# Mutating a minibinder against biphenyl 2,3-dioxygenase

We start with a 63-residue minibinder that lies against a strand and a helix of its target, a protein from Enterobacterales annotated as biphenyl 2,3-dioxygenase. Every structure and binding effect here is computed, and none is measured.

The target: MELKITATPSQHDLDEIRLGLKAYNDQFFDADVIKALGIFVVNEQGRKLAGLTGSTTGNWLRIDMLWVSEALRGEGVGSQLIKAAESEARSRGCRFSQVDTASFQARPFYEKQGYQLRFSLDNYLHHYQRHYLTKALIEEP

The starting binder: PKIIIDRPYKTKEEFERARKNGKIMIPEMAKDFRKRGKRVEVEEFIRIDKKGKYHLRHVVDFR

Structure prediction before any mutation:
């Protein structure tokens, strides 16, 4: 038995680990519940000017990245990307959303979208924090 | 610029839910951009591929 360390795992390496984890997880939930999500704003040449990436895992949306170019700043594009992601997540059966963001990034923006701080990790890149926020996507009757 | 939302669905039920939600979300998005003075065009495309998957594509062009 040999322990191998690499800085450059292949896609095959990653897929083997993913499949192994899936085999364990299948006893708890349907692994096909994990679905990617991407929403992009493009110019006439197809170049991305803004976008949101993430995934849904059953009843949870996770927002991974959100970026809006300076050219589109102040036009409501960021809020529309969030709303579109939340709408897609609801169509997939999601009831909740989570985002984590650095303290120097967009925490106030997410709070304006109805996200609530749950906890923070200290010492991110030395002097910063990483904030973890959530939002309920389904109204209570 | 154009917002493009393009995704396949494994089941007809998932597709129908997404299309129903789009009938609310897409017009609201267009309304918000028009309120900001943008000229907005919206398109919906539906295609069934060779594997029987439904593809739903929305394009919101705001100028």

The binder's first strand pairs with the target's strand, with backbone hydrogen bonds from Lys2 to Val42 and from Ile4 to Phe40. Along the binder's helix, Met25, Met29 and Phe33 rest on the target helix between Val77 and Ser87. Salt bridges surround this patch, reaching the target's Asp32, Lys35, Glu75, Lys83 and Glu88.

Each design adds mutations to the current lead, the best design so far, and is compared with it. Mutations always refer to the binder.

## E14D/M29N

E14D/M29N is expected to be a weaker binder than the starting design, which remains the lead. In the binder's helix, Glu14 forms a salt bridge with the target's Lys35 and Met29 lies against its Gln80. Aspartate keeps the charge with less reach, while asparagine is shorter and more polar than methionine. The variant has no reliable placement, and either mutation could be responsible.

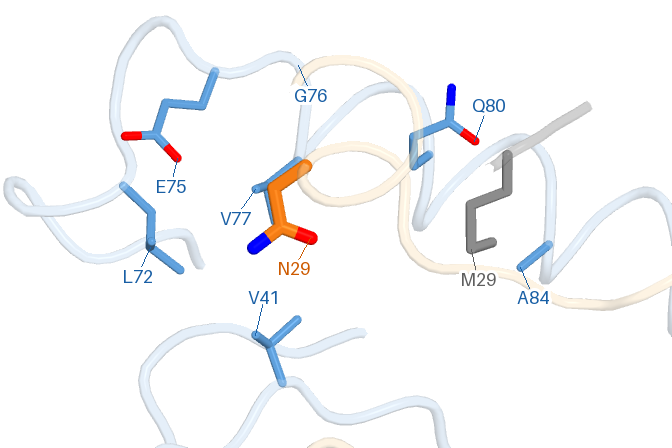
M29N near the target's Val77 and Gln80, laid onto the earlier design's pose, with the old side chain gray, the new one orange and target residues blue. The close-ups each come from a single predicted structure, whose polar contacts are dashed; only those that persist from model to model count as bonds in the text.

## I5M

With I5M, the predicted effect is positive. Ile5, on the binder's first strand, only grazes the target's Ile39 and Ala84, whereas methionine settles against Ile39. A longer, flexible side chain probably reaches this nonpolar surface more easily. This design becomes the current lead.

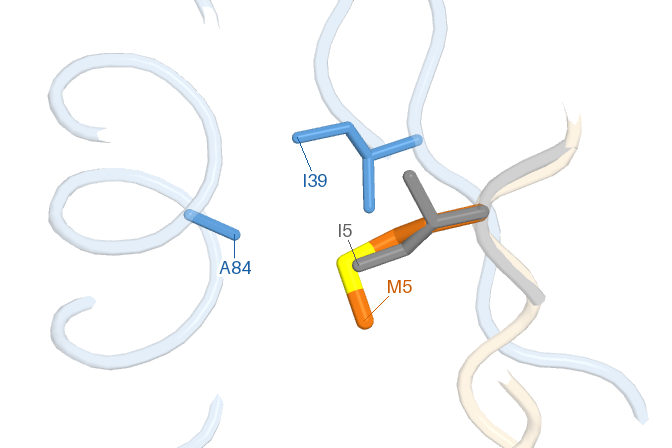
I5M with the target's Ile39 and Ala84.

## I3F

I3F scores far below the current lead and is dropped. The binder's Ile3 rests on the target's Val41, within the paired strands. With phenylalanine, the binder has no dependable pose. Both residues are hydrophobic, so the likely problem is shape: a rigid ring may not fit here.

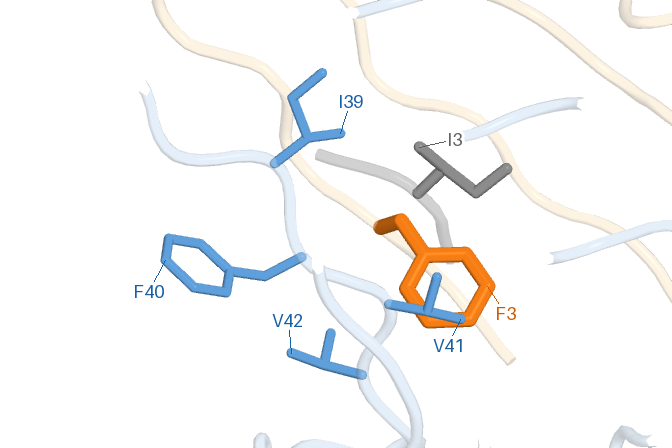
I3F laid onto the earlier design's pose, beside the target's Ile39, Phe40, Val41 and Val42.

## F33Y/R36Q

F33Y/R36Q comes out far behind in the prediction, so the lead stays. The binder's Phe33 covers the target's Val77 and Gln80. A helical turn later, Arg36 leans on the target's Glu75 and hydrogen-bonds to its backbone. Tyrosine may put a hydroxyl where it is costly to bury, and glutamine removes a charge near an acidic residue. The variant's placement is uncertain, and we cannot separate the two effects.

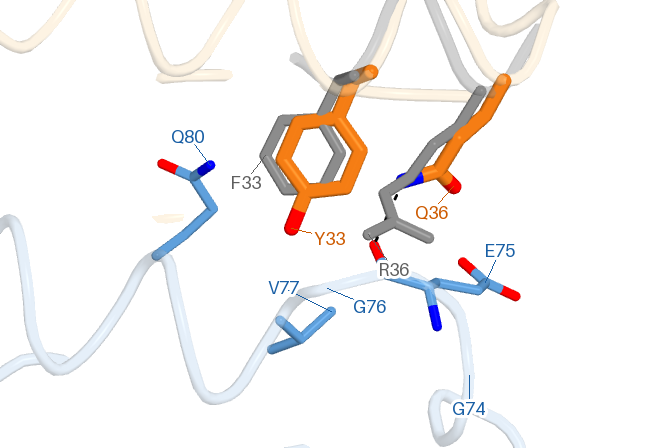
F33Y/R36Q with the target's Glu75, Val77 and Gln80.

## P1M

P1M is predicted to be strongly deleterious and is set aside. Pro1 opens the binder's first strand and touches the target's Leu49. Methionine could in principle suit a leucine neighbor, yet no convincing complex emerges. Proline's compact ring may fit this end better, although the contacts do not explain so large a loss.

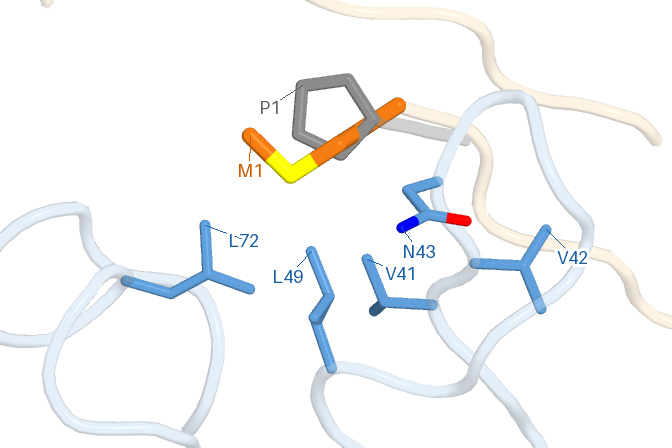
P1M near the target's Val41, Leu49 and Leu72.

## R36H

R36H is predicted to be neutral. Histidine still lies against the target's Glu75 but gives up arginine's backbone hydrogen bond. Elsewhere, the binder's Lys38 moves against Glu75 and its Met5 loses contact with the target's Ile39. The hydrogen bond seems dispensable in this setting, but with no gain, the lead keeps Arg36.

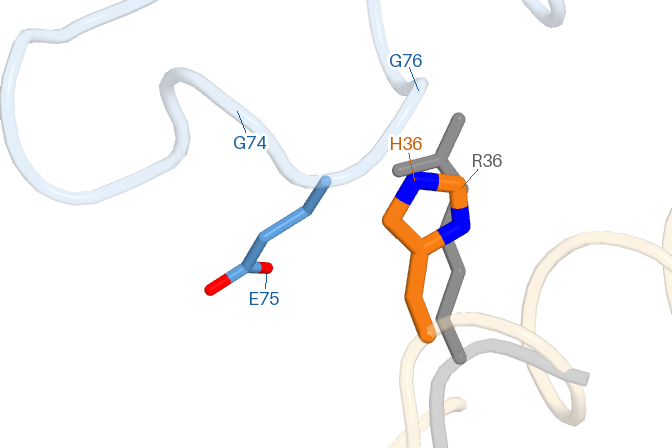
R36H beside the target's Gly74, Glu75 and Gly76.

## R7Y/R36N

For R7Y/R36N, the predicted effect is strongly negative. Arg7, on the binder's first strand, forms a salt bridge with the target's Glu88, which tyrosine cannot do. Asparagine at 36 has much less reach toward the target's Glu75 than arginine. Losing both positive charges may be what leaves the binder without a clear pose. Neither mutation is kept.

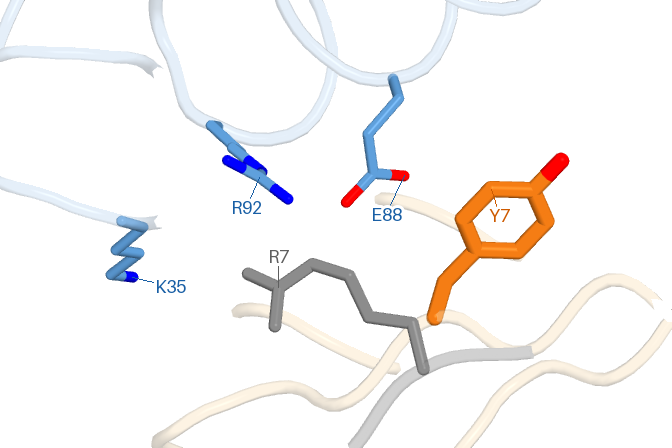
R7Y laid onto the earlier design's pose, near the target's Lys35, Glu88 and Arg92.

## E14R/R36Q

E14R/R36Q scores level with the current lead, which stays in place. Reversing the charge at 14 trades the salt bridge with the target's Lys35 for a hydrogen bond to its Arg92 backbone. The target's Ser91 also changes partners, losing a backbone bond from the binder's Arg17 and gaining a bond with Asn21.

Gln36 preserves both the packing and the backbone bond at the target's Glu75. So position 36 can do without a charge here, which casts suspicion on the tyrosine in F33Y/R36Q.

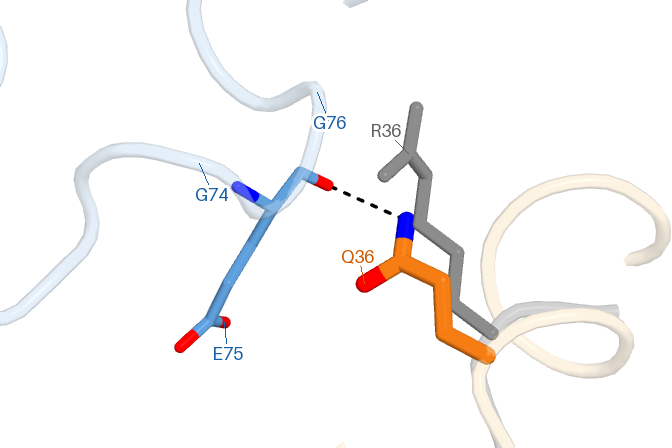
R36Q beside the target's Gly74, Glu75 and Gly76.

## R57K

R57K comes out ahead in the prediction and becomes the current lead. Position 57 is on the binder's third strand, where neither arginine nor lysine holds a lasting contact with the target. The binder's Asn21 gains a hydrogen bond to the target's Ser91, but that bond also appears in the neutral design we just saw. The contacts leave this gain largely unexplained.

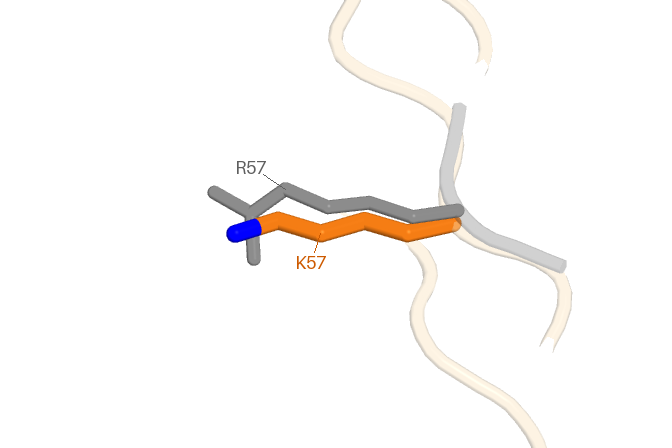
R57K, with no target residue close enough to be drawn.

## I3L/G22A/K53R

I3L/G22A/K53R is expected to be a much stronger binder, and all three mutations are carried forward. Where Ile3 meets the target's Val41, leucine reaches Ile39, Val41 and Leu81, although the binder's Ile4 loses its side-chain contact with the target's Val42. Leucine's branch sits farther from the backbone, which may suit this hydrophobic patch without the bulk of a ring.

Ala22 just brushes the target's Ser87, which glycine does not, and alanine generally stabilizes a helix better. Position 53, on the third strand, makes no regular target contact before or after. Leucine shows the most visible change, but we cannot credit it alone.

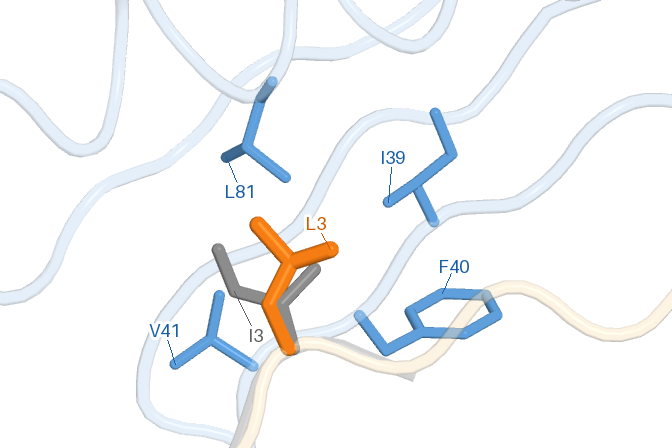
I3L with the target's Ile39, Phe40, Val41 and Leu81.

## K2R/F33D

The prediction puts K2R/F33D far behind, and the lead is unchanged. The binder's Lys2 bonds to the target's Val42 through its backbone, which arginine should also manage. Aspartate at 33, however, replaces the ring covering the target's Val77 and Gln80 with a small, charged group. That is the likelier reason the binder finds no settled position, though it is not tested alone.

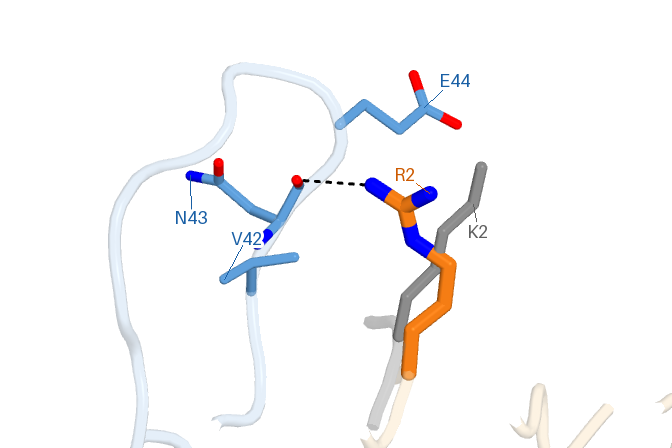
K2R near the target's Val42, Asn43 and Glu44.

## A18L

A18L is predicted to be deleterious and is not adopted. Ala18, in the binder's helix, lightly touches the target's Glu88 and Ser91. Leucine presses against Ser91, but the binder loses the hydrogen bond from Tyr9 to the target's Glu88 and the salt bridge from Lys10 to its Asp32. The extra bulk may shift this polar edge, so a closer contact need not mean a better fit.

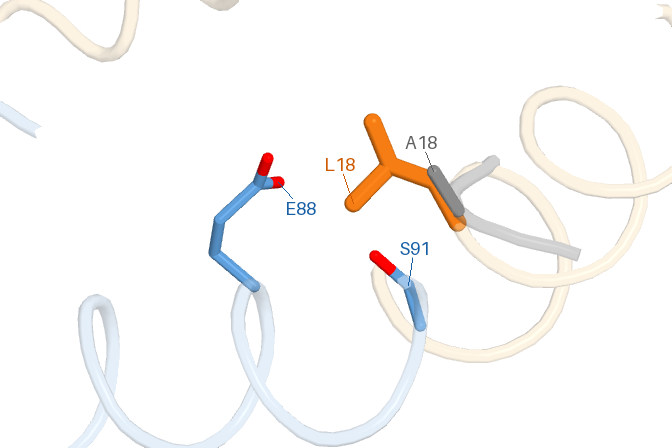
A18L with the target's Glu88 and Ser91.

## R7K/R36Q

R7K/R36Q is expected to be a much weaker binder, and we keep the current lead. The binder's Arg7 lies against the target's Glu88 and forms a salt bridge with it, while Arg36 holds the Glu75 backbone. The variant cannot be placed with confidence. Since an earlier design tolerates Gln36, Lys7 is the stronger suspect. Lysine keeps the charge but lacks the flat guanidinium group with which arginine can grip a carboxylate.

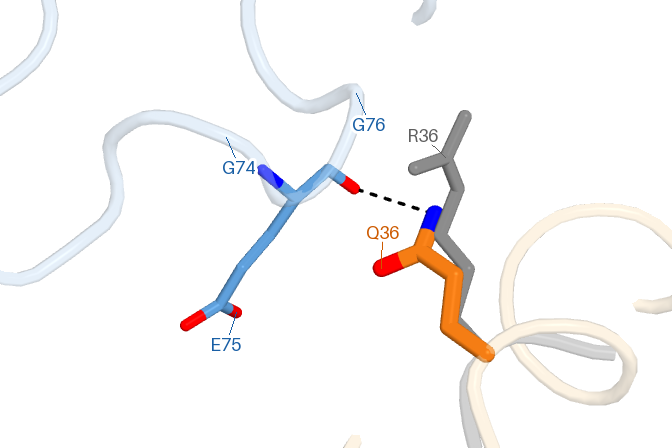
R36Q near the target's Gly74, Glu75 and Gly76.

## Y9Q

The predicted effect of Y9Q is negligible, so Tyr9 stays. This first-strand tyrosine touches and hydrogen-bonds to the target's Glu88, and glutamine holds neither contact. The binder's Lys10 switches from the target's Asp32 to Glu88, its Met5 picks up Ala84 and its Pro8 meets Arg92, while Asn21 lets go of Ser91. These exchanges may offset the loss of the tyrosine.

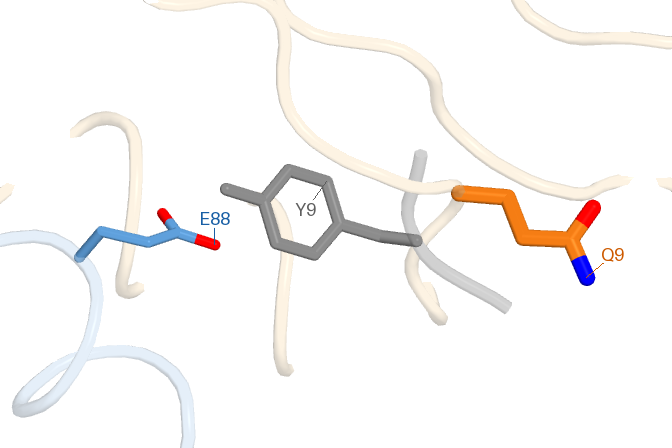
Y9Q with the target's Glu88.

## P8V/P27A

P8V/P27A scores above the current lead and takes its place. Neither position keeps a consistent contact with the target, before or after, and the binder's Arg17 actually loses some packing against the target's Ser91. The gain may come from the binder's own fold. Proline lacks a backbone amide hydrogen and disrupts regular structure, whereas valine suits the strand at 8 and alanine suits the helix at 27. We cannot tell which matters more.

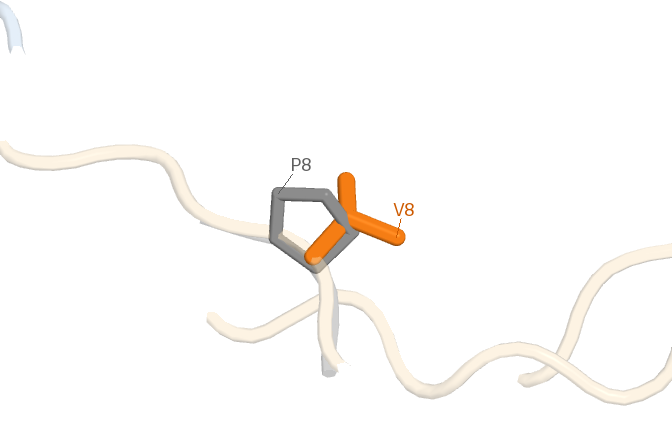
P8V, with no target residue near enough to be drawn.

## I26L

I26L comes out even in the prediction and is not carried forward. Neither isoleucine nor leucine at this helical position engages the target. The binder's Met5 adds a contact with the target's Ala84, without evident benefit.

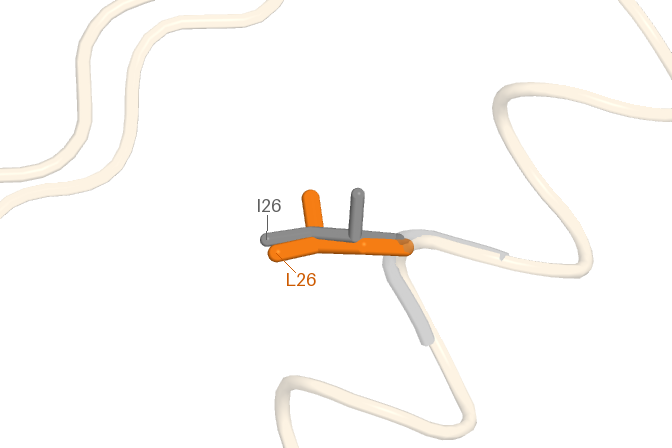
I26L, with no target residue close enough to be shown.

## P1K/L3M

With P1K/L3M, the predicted effect is negative, and the lead stands. The binder's Pro1 now only skims the target's Val41, Val42, Leu49 and Leu72, while lysine lies against both leucines. Met3 keeps the lead's contacts with the target's Ile39 and Val41 and adds Leu81. The added contacts do not explain the decline. A charge beside leucines may be costly, as may ordering two flexible side chains.

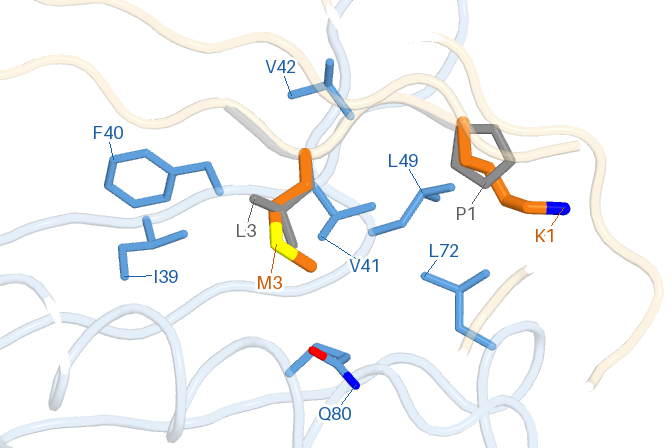
P1K/L3M near the target's Ile39, Val41, Leu49 and Leu72.

## What this target wants from a binder

The best design overall carries I3L/I5M/P8V/G22A/P27A/K53R/R57K. It scores far above the starting design, and its interface is predicted with confidence.

The final binder: PKLIMDRVYKTKEEFERARKNAKIMIAEMAKDFRKRGKRVEVEEFIRIDKKGRYHLKHVVDFR

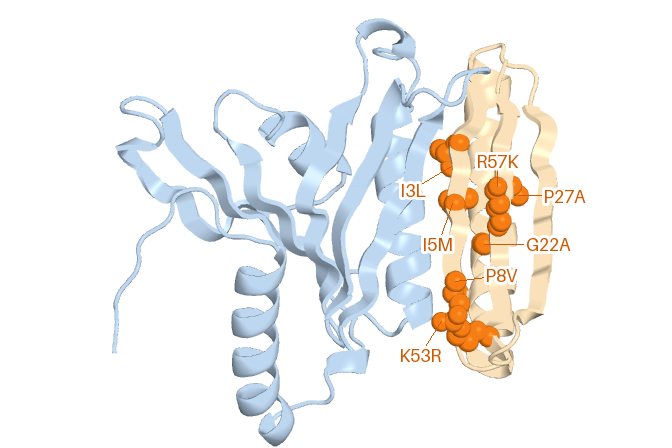
The final complex, with the target pale blue, the binder pale orange and the side chains that differ from the start as orange spheres.

The predictions favor a binder strand that pairs with the target's Phe40 and Val42 through the backbones of positions 4 and 2. Beside that pairing, they favor aliphatic side chains: Leu3 on the target's Ile39 and Val41, and Met5 on Ile39. Proline is preferred at position 1, and phenylalanine is best avoided at 3.

Against the target's helix, the favored design keeps nonpolar Met25, Met29 and Phe33, with Phe62 bridging the target's Val41 and Val77. Designs with more polar residues at 29 or 33 fall behind, though each carries a second mutation. Position 18 does better with alanine than with bulky leucine.

At the polar rim, the predictions favor arginine at 7, facing the target's Glu88, with the same caveat about paired mutations. The binder also retains salt bridges from Lys10 to the target's Asp32, from its own Asp32 to Lys83, and from Lys38 to Glu75. Positions 9, 14 and 36 appear more forgiving. Away from the interface, the predictions favor Lys57 and the replacement of the two prolines within the strand and helix, perhaps because a well-formed binder presents its surface better.